A binder for this site on the bacterial oxidoreductase KefF faces a mixed chemical problem. The surface is mostly loop, with proline and aromatic rings lying among charged side chains and backbone polar groups. Covering the rings can be favorable, but any polar group buried along the way needs a partner to replace the water it loses.

Target sequence: MVLVIYAHPYPNRSRANRALLGAASQVDGIEVRSLYDLYPDFNIDMEAEQQALVRATAVVWQHPMYWYSVPGLLKHWFDKVLLRGWAYGPGGRALEGKRCLWVTTTGGDPQAFRPEGMHAHPFESFVPPVEQTARFCHMTWEPPLVLHDAHHLPDAEMAHVIDDYRARLRALCAPESRAAGATAEVARG

Starting minibinder, 64 residues: MSEEEYDYLLVLFQEQEETVSIVHMKDGKRKVYKLPKDDPNLPAFIKKLAKEVGGNVTVKEVDY

A model of the two together, with the target as the first chain:
């Protein structure tokens, strides 16, 4: 099962994020948890979130980019759910080997992510904090899916991105994705 | 836990959304309802849930 942690502060306003969720709903074996719908008061049920994570073989963090990072409730989710002794640290292996896919949307031209652009850095410069969060919890980082300038994206290109997301989700549900490298570990043990 | 030992109703409005979020805590059981802001049954629904929690109701506007 693939768990989609969806964190949009205004879940009904974004056409791109709603279309991406629509694609997820068409794939068997997907569970979606919309954080701002579940926890509009920021009162996260840590046990429910950890139980959902345990059931998953892959985790998707899907959100709009906020201040070059995640929205506040997703950051709060990291703080409340990814606990020492459970997700990391001594004995903290609950997420080990799960695949992690980052899906994020930006509000601007991809050309802005250049030294001469508004954001001064290539988009890849903003990946490491989220990637390292996943890796520190012993997850396997998948290549991110990034949708730039979603407000201005032509319908045909949006449809292509939606098809790509659906295909990525189906691949994460496939048994072979979970078994990658298992033969090598057994051979060493 | 002392903060989770009492019942409450929390009604959250978000200006840029067309729905109201209602957090209902009764006997340690949390439920979240989403209703359109202009739902004609919204006042009666809130009043019903308010009775279930002994009138412990907070209404506030949020901006995430």
């Amino acid at each position: 099962m693939v768990l989609v942690i969806y964190a949009h502060p205004y879940p009904n306003r974004s056409r791109a994020n709603r279309a991406l969720l629509g694609a997820a709903s068409q794939v068997d074996g997907i569970e979606v948890r919309s954080l701002y719908d579940l926890y509009p008061d920021f009162n996260i049920d840590m046990e429910a979130e950890q139980q959902a994570l345990v059931r998953a073989t892959a985790v998707v963090w899907q959100h709009p980019m906020y201040w070059y990072s995640v929205p506040g409730l997703l950051k709060h989710w990291f703080d409340k759910v990814l606990l020492r002794g459970w997700a990391y640290g001594p004995g903290g292996r609950a997420l080990e080997g799960k695949r992690c896919l980052w899906v994020t949307t930006t509000g601007g031209d991809p050309q802005a992510f250049r030294p001469e652009g508004m954001h001064a850095h290539p988009f890849e410069s903003f990946v490491p904090p989220v990637e390292q969060t996943a890796r520190f919890c012993h997850m396997t980082w998948e290549p991110p899916l990034v949708l730039h300038d979603a407000h201005h994206l032509p319908d045909a290109e949006m449809a292509h991105v939606i098809d790509d997301y659906r295909a990525r989700l189906r691949a994460l549900c496939a048994p072979e994705s979970r078994a990658a490298g298992a033969t090598a570990e057994v051979a060493r043990g | 836990m002392s903060e989770e030992e009492y019942d409450y109703l929390l009604v959250l409005f978000q200006e840029q959304e067309e729905t109201v979020s209602i957090v209902h805590m009764k006997d340690g059981k949390r439920k979240v309802y989403k209703l359109p802001k202009d739902d004609p049954n919204l006042p009666a629904f809130i009043k019903k849930l308010a009775k279930e929690v002994g009138g412990n109701v907070t209404v506030k506007e949020v901006d995430y």

The site spans two main stretches of the target, P9 to R13 and Y36 to N43. Each candidate mutates the binder and is compared with the current lead, which at first is the starting design. All structures here are models, and every verdict on binding is computed from them rather than measured.

## Candidate 1: L12Y

The binder's strand residue L12 packs against the target's P40 and D41. What does a tyrosine do in its place?

Prediction: Computed binding goes down sharply, and no reliable pose emerges. The larger, rigid ring may not fit where leucine does.

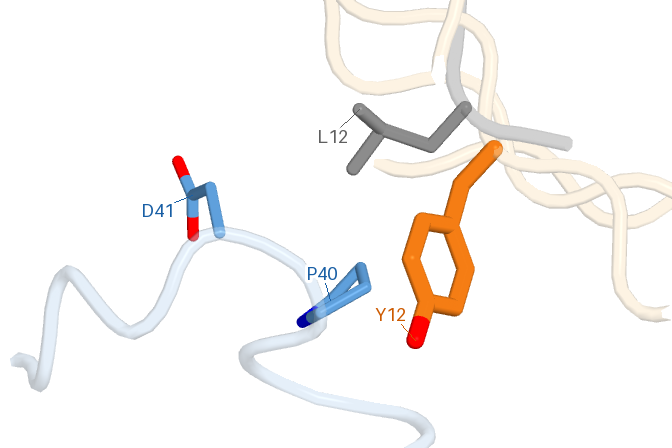
L12Y beside target P40 and D41, with the old side chain in gray, the new one in orange and target residues in blue. The close-ups each come from a single predicted structure, whose polar contacts are dashed; the text counts only contacts that most of the models share.

## Candidate 2: S21V and R30N

On the binder's strands, S21 rests on target P40, while R30 hydrogen bonds to the backbone of target L38 and forms a salt bridge with D41. How do valine and asparagine compare?

Prediction: Predicted affinity falls steeply, and the binder's placement becomes uncertain. Asparagine lacks arginine's reach and charge, but either mutation could be responsible.

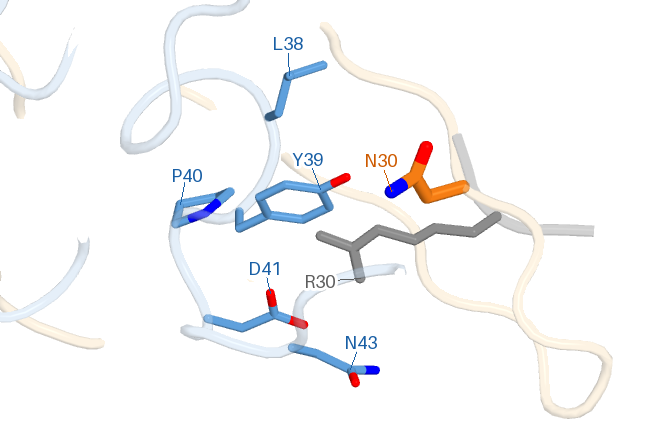
R30N overlaid on the earlier pose, near target L38, P40 and D41.

## Candidate 3: E17W

Binder loop residue E17 lies against target Y10 and R13 and hydrogen bonds to N12. What happens with a large aromatic here?

Prediction: Computed binding is about the same, so the lead stays. Tryptophan only grazes target P9, Y10, P11 and P40, and binder Q14 loses its hydrogen bond to the P9 backbone. Glutamate's contacts may be worth little.

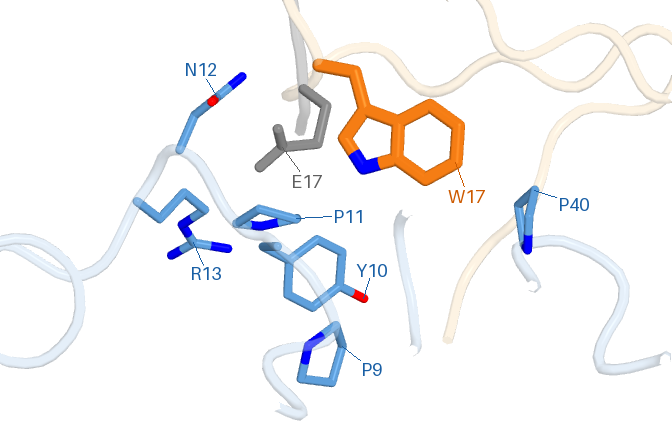
E17W with target P9 through R13 and P40.

## Candidate 4: Y64R

The binder's last residue, Y64, packs against target P9, Y36, P40 and F42 and hydrogen bonds to the P40 backbone. How does arginine fare there?

Prediction: The mutation is predicted to weaken binding, and the model cannot settle on a pose. A flexible, charged side chain is probably a poor match for this cluster of rings.

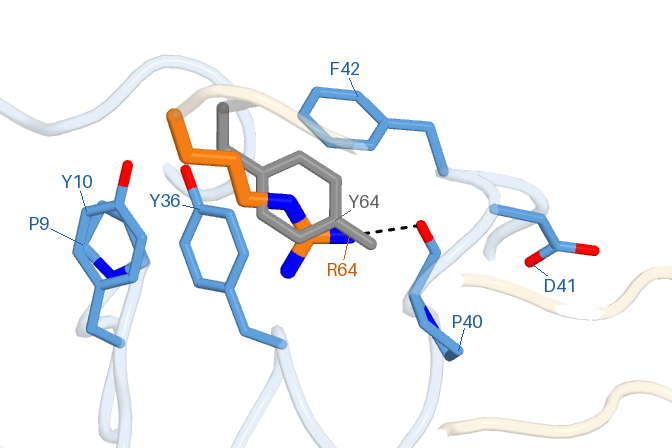
Y64R among target P9, Y36, P40 and F42.

## Candidate 5: E17D and D63N

Binder E17 contacts target Y10, N12 and R13, and loop residue D63 hydrogen bonds to Y10. What comes of shortening the first and neutralizing the second?

Prediction: Predicted affinity rises, making this the current lead. N63 keeps the bond to Y10, while D17 only brushes target Y10, P11 and N12. Binder Q14 loses its bond to target P9, and binder K34 no longer packs on target D37. These contacts do not explain the gain, and neither mutation can be credited alone.

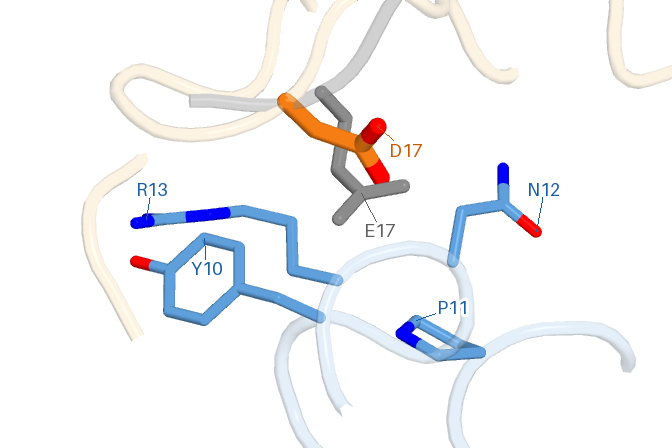
E17D beside target Y10, P11, N12 and R13.

## Candidate 6: N63R

The binder's N63 hydrogen bonds to target Y10. What does a long, positive side chain change?

Prediction: Computed binding is essentially unchanged, and the lead keeps N63. Arginine makes only glancing contact with Y10, which suggests that this hydrogen bond is dispensable.

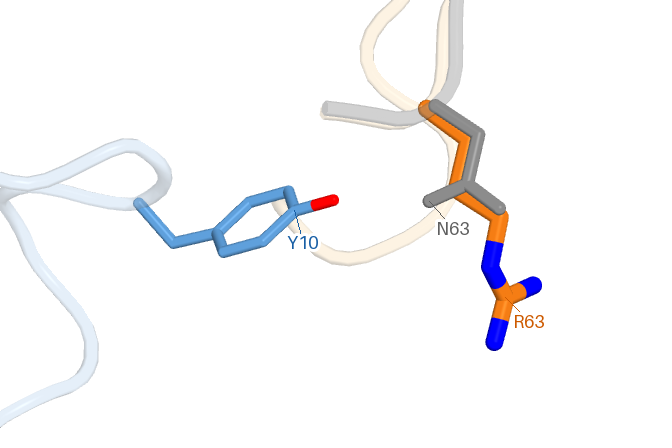
N63R next to target Y10.

## Candidate 7: S21I

Binder S21 sits against the ring of target P40. How does a hydrophobic isoleucine compare?

Prediction: The swap is predicted to diminish binding greatly, leaving no dependable pose. Space over P40 may be too tight for a branched side chain, or the hydroxyl may matter. Both ideas also fit the earlier pair containing valine.

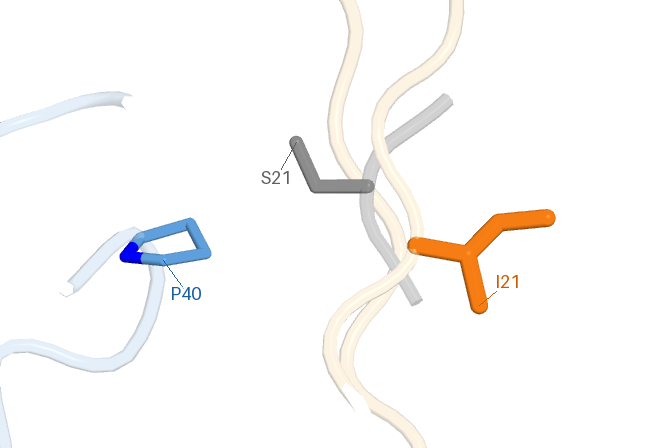
S21I superimposed on the earlier pose, with target P40.

## Candidate 8: R30D

Binder R30 engages the target's L38 backbone and D41 carboxylate. What follows from reversing its charge?

Prediction: Computed binding drops a long way, with no convincing arrangement of the complex. Aspartate cannot donate the hydrogen bond and would probably repel D41.

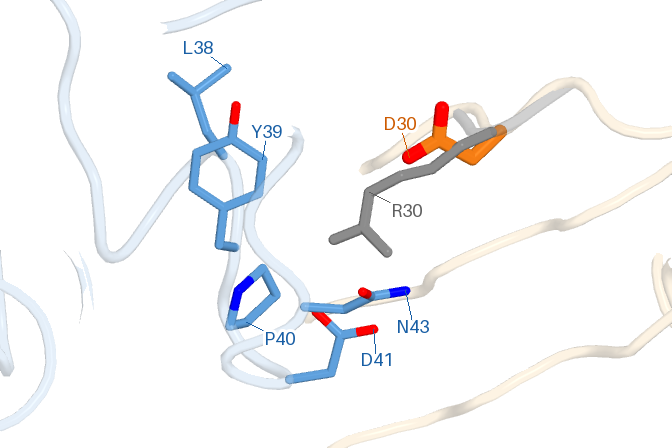
R30D placed on the earlier pose, near target L38, P40 and D41.

## Candidate 9: Q14N

In the current lead, binder strand residue Q14 only skims target P9, Y10 and P40. What does the same amide do on a shorter side chain?

Prediction: It is predicted to boost binding, and this candidate takes the lead. N14 hydrogen bonds to the P9 backbone and packs on Y10. Binder D17 also gains packing against target N12 and a hydrogen bond to its backbone. The shorter amide seems to let the binder sit more snugly on this target loop.

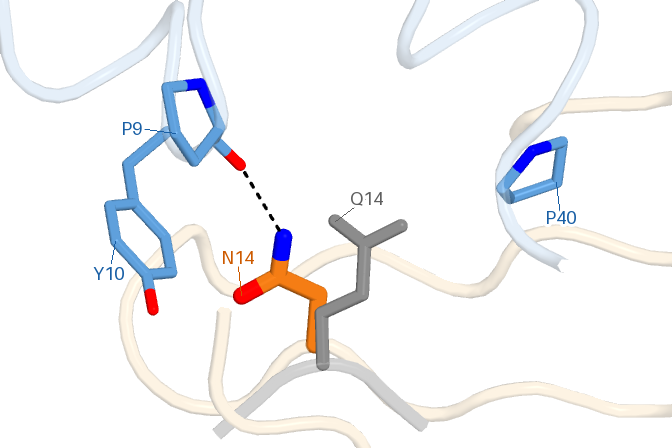
Q14N with target P9, Y10 and P40.

## Candidate 10: R30H

Binder R30 links the backbone of target L38 with the charge on D41. How does histidine, another hydrogen bond donor, perform?

Prediction: Predicted affinity falls markedly. H30 hydrogen bonds to D41 and packs on target N43, but the salt bridge and the L38 bond are gone. Binder V23 gains packing on D41 as binder L12 loses it. A short, mostly neutral donor apparently cannot do arginine's job.

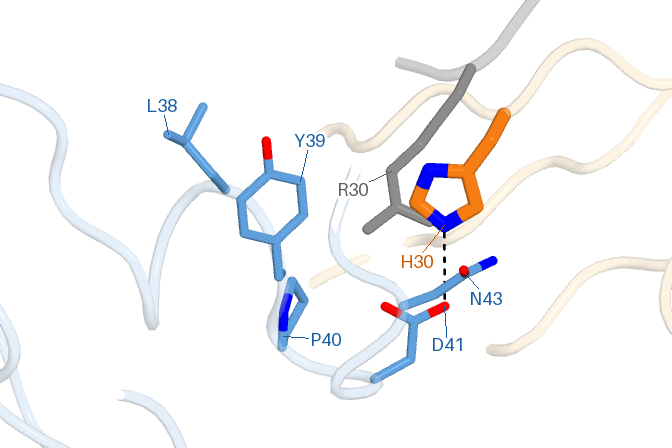
R30H near target L38, D41 and N43.

## Candidate 11: L10I

Binder strand residue L10 packs against target D41. Does it matter where the side chain branches?

Prediction: Computed binding goes down. Isoleucine hardly reaches D41, perhaps because branching nearer the backbone draws its bulk away from the target.

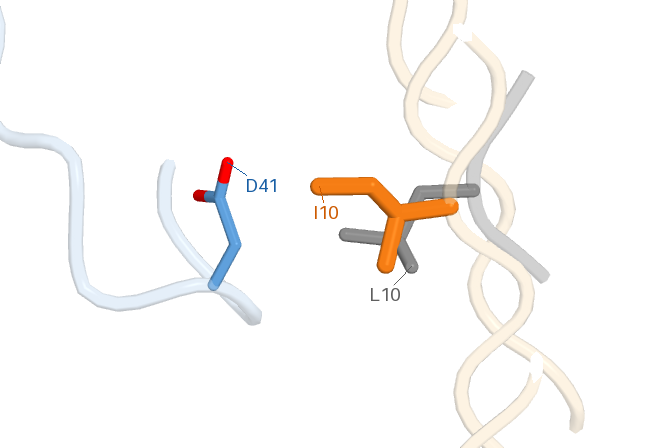
L10I beside target D41.

## Candidate 12: T19V

Binder strand residue T19 makes only faint contact with target N12. What is the effect of trading its hydroxyl for a methyl?

Prediction: The change is predicted to weaken binding severely, and the pose becomes unreliable. So light a contact does not explain this, though the hydroxyl might support the binder's own structure.

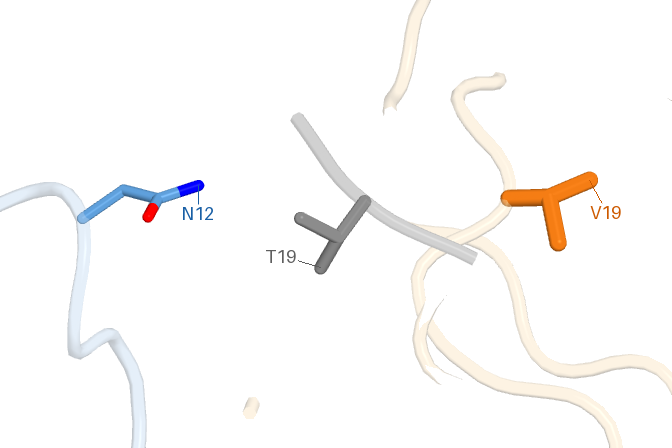
T19V overlaid on the earlier pose, next to target N12.

## Candidate 13: Q16R

Binder loop residue Q16 packs on target Y10, and its backbone hydrogen bonds to target R13. What does arginine do here?

Prediction: Computed binding goes up, and Q16R is carried into the new lead. R16 still packs on Y10, but the bond to R13 disappears, so the contacts alone give no clear reason. A favorable interaction between the positive charge and the aromatic ring is one possibility.

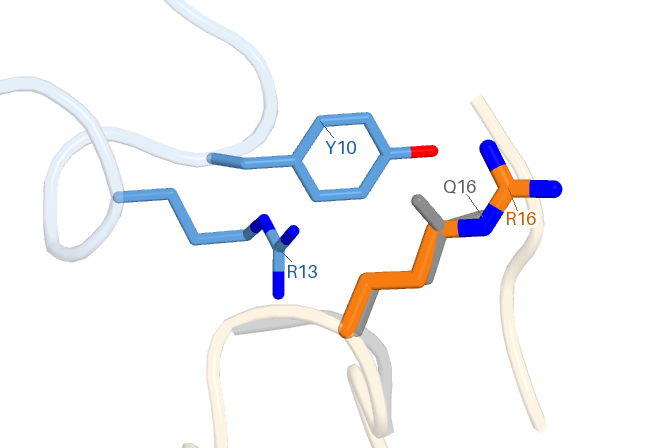
Q16R with target Y10 and R13.

## Candidate 14: R30Y

Binder R30 still bonds to the target's L38 backbone and pairs with D41. How does tyrosine, long and tipped with a hydroxyl, compare?

Prediction: Predicted affinity falls heavily, and the model finds no trustworthy pose. Tyrosine offers reach and a donor, but probably misses the charge and flexibility needed to serve both partners.

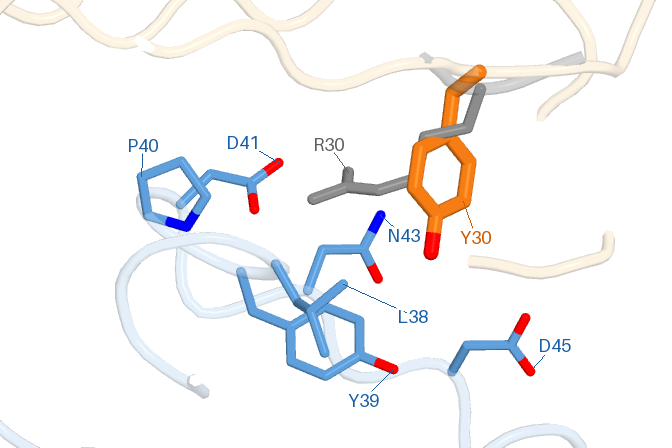
R30Y superimposed on the earlier pose, near target L38, D41 and D45.

## Candidate 15: Y64F

Binder Y64 now packs against target P9, Y10, Y36, P40 and F42. Its backbone hydrogen bonds to Y10, and its hydroxyl to the P40 backbone. What happens without that hydroxyl?

Prediction: Removing it is predicted to diminish binding. F64 keeps the backbone bond and most of the packing, but loses both the bond to P40 and the packing against it. The hydroxyl seems to fasten the ring to that side of the site.

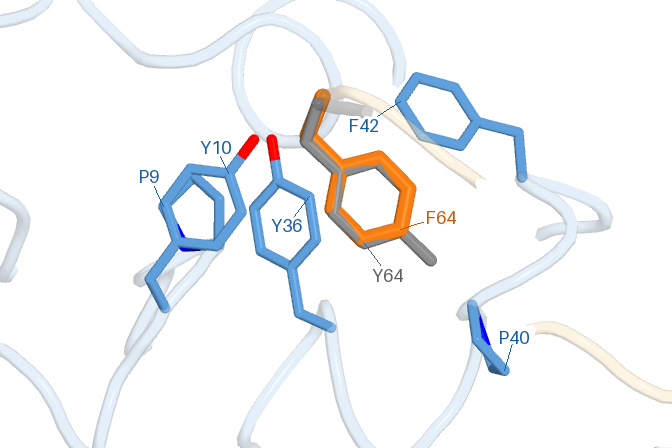
Y64F among target P9, Y10, Y36, P40 and F42.

## Candidate 16: D17M

Binder D17 packs against target Y10, P11 and N12, and hydrogen bonds with N12 through both side chain and backbone. How does methionine fare?

Prediction: Computed binding goes down substantially. M17 packs only on Y10, and binder N14 loses its bond to the target's P9 backbone. Tryptophan was tolerated here in the starting design, so bulk alone is an unlikely cause. More plausibly, D17 and N14 now support a polar network that methionine disrupts.

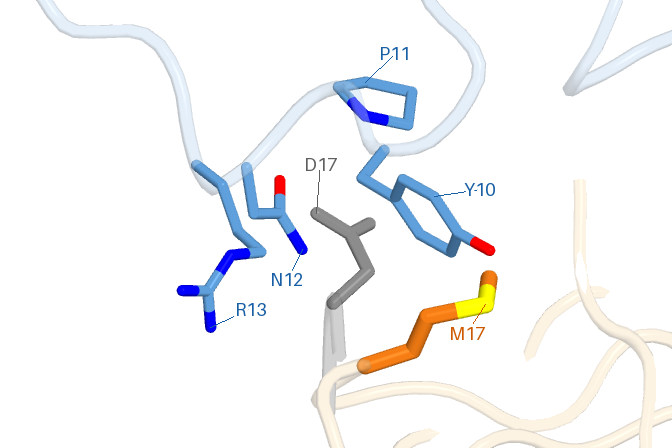
D17M beside target Y10, P11, N12 and R13.

## Candidate 17: R30M and K34Y

Binder R30 bonds to target L38 and D41, and K34, on the same strand, forms a salt bridge with target D37. What if both become uncharged?

Prediction: The pair is predicted to weaken binding drastically, with no well-defined pose. Neither new residue can form a salt bridge. Losing R30 could be enough, given the other results there, so the contribution of K34 remains unknown.

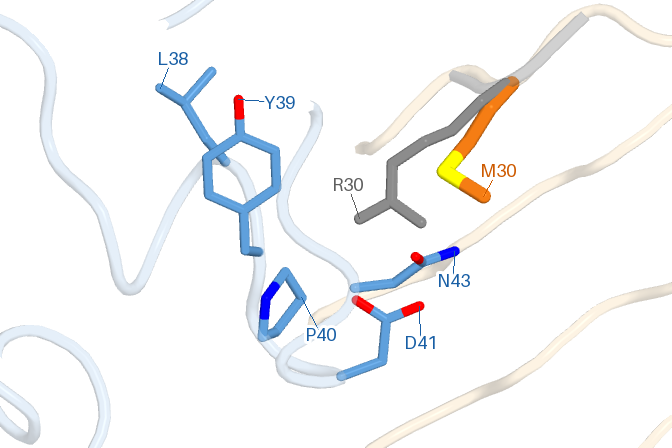
R30M placed on the earlier pose, near target L38, P40 and D41.

## Candidate 18: N14Y

Binder N14 hydrogen bonds to the target's P9 backbone and packs on Y10. What does an aromatic ring do in that spot?

Prediction: Predicted affinity falls sharply. Y14 packs on Y10 but loses the P9 bond. Binder D17 gives up its packing on target P11 and its own backbone's bond to N12, and binder L12 slips off target D41. New contacts, from binder Y8, D17 and V23 to target D41, R13 and P40 respectively, do not compensate. The bulky ring probably shifts the binder out of its close fit.

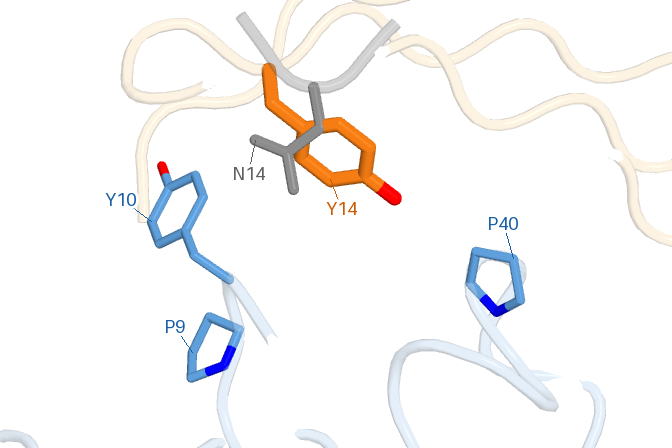
N14Y with target P9, Y10 and P40.

## What this target wants

The best design is candidate 13, which carries Q14N, Q16R, E17D and D63N. Its modeled interface is confident, and its predicted binding is far stronger than that of the starting design.

Final sequence: MSEEEYDYLLVLFNERDETVSIVHMKDGKRKVYKLPKDDPNLPAFIKKLAKEVGGNVTVKEVNY

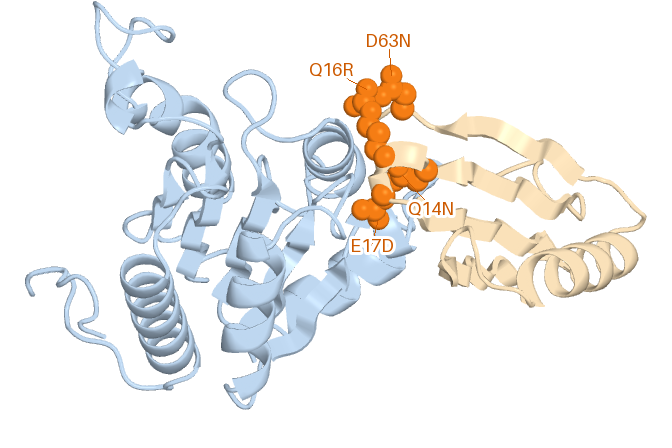
The final complex, with the target in pale blue, the binder in pale orange and side chains that differ from the start as orange spheres.

Along the target's D37 to D41 stretch, the predictions favor arginine at binder position 30, with the length and charge to engage both the L38 backbone and D41. Every candidate replacing it has much weaker computed binding. Binder L12, S21 and V32 cover target P40, V23 packs on D41, and K34 pairs with D37, although the last three are never changed alone. Tyrosine is preferred at binder position 64, apparently because its ring fits the target's prolines and aromatics while its hydroxyl reaches the P40 backbone.

At the target's P9 to N12 loop, the predictions favor short polar side chains, binder N14 and D17, that hydrogen bond to the backbone, together with R16 against target Y10. Binder position 63 looks more forgiving.

The changes to avoid, by these predictions, are tyrosine at binder position 12 or 14, a branched hydrophobe at 21, methionine in place of D17, and the loss of R30 or Y64. Even the modest swaps L10I and T19V lower predicted affinity, so a small contact with the target does not mean that a position is free to change.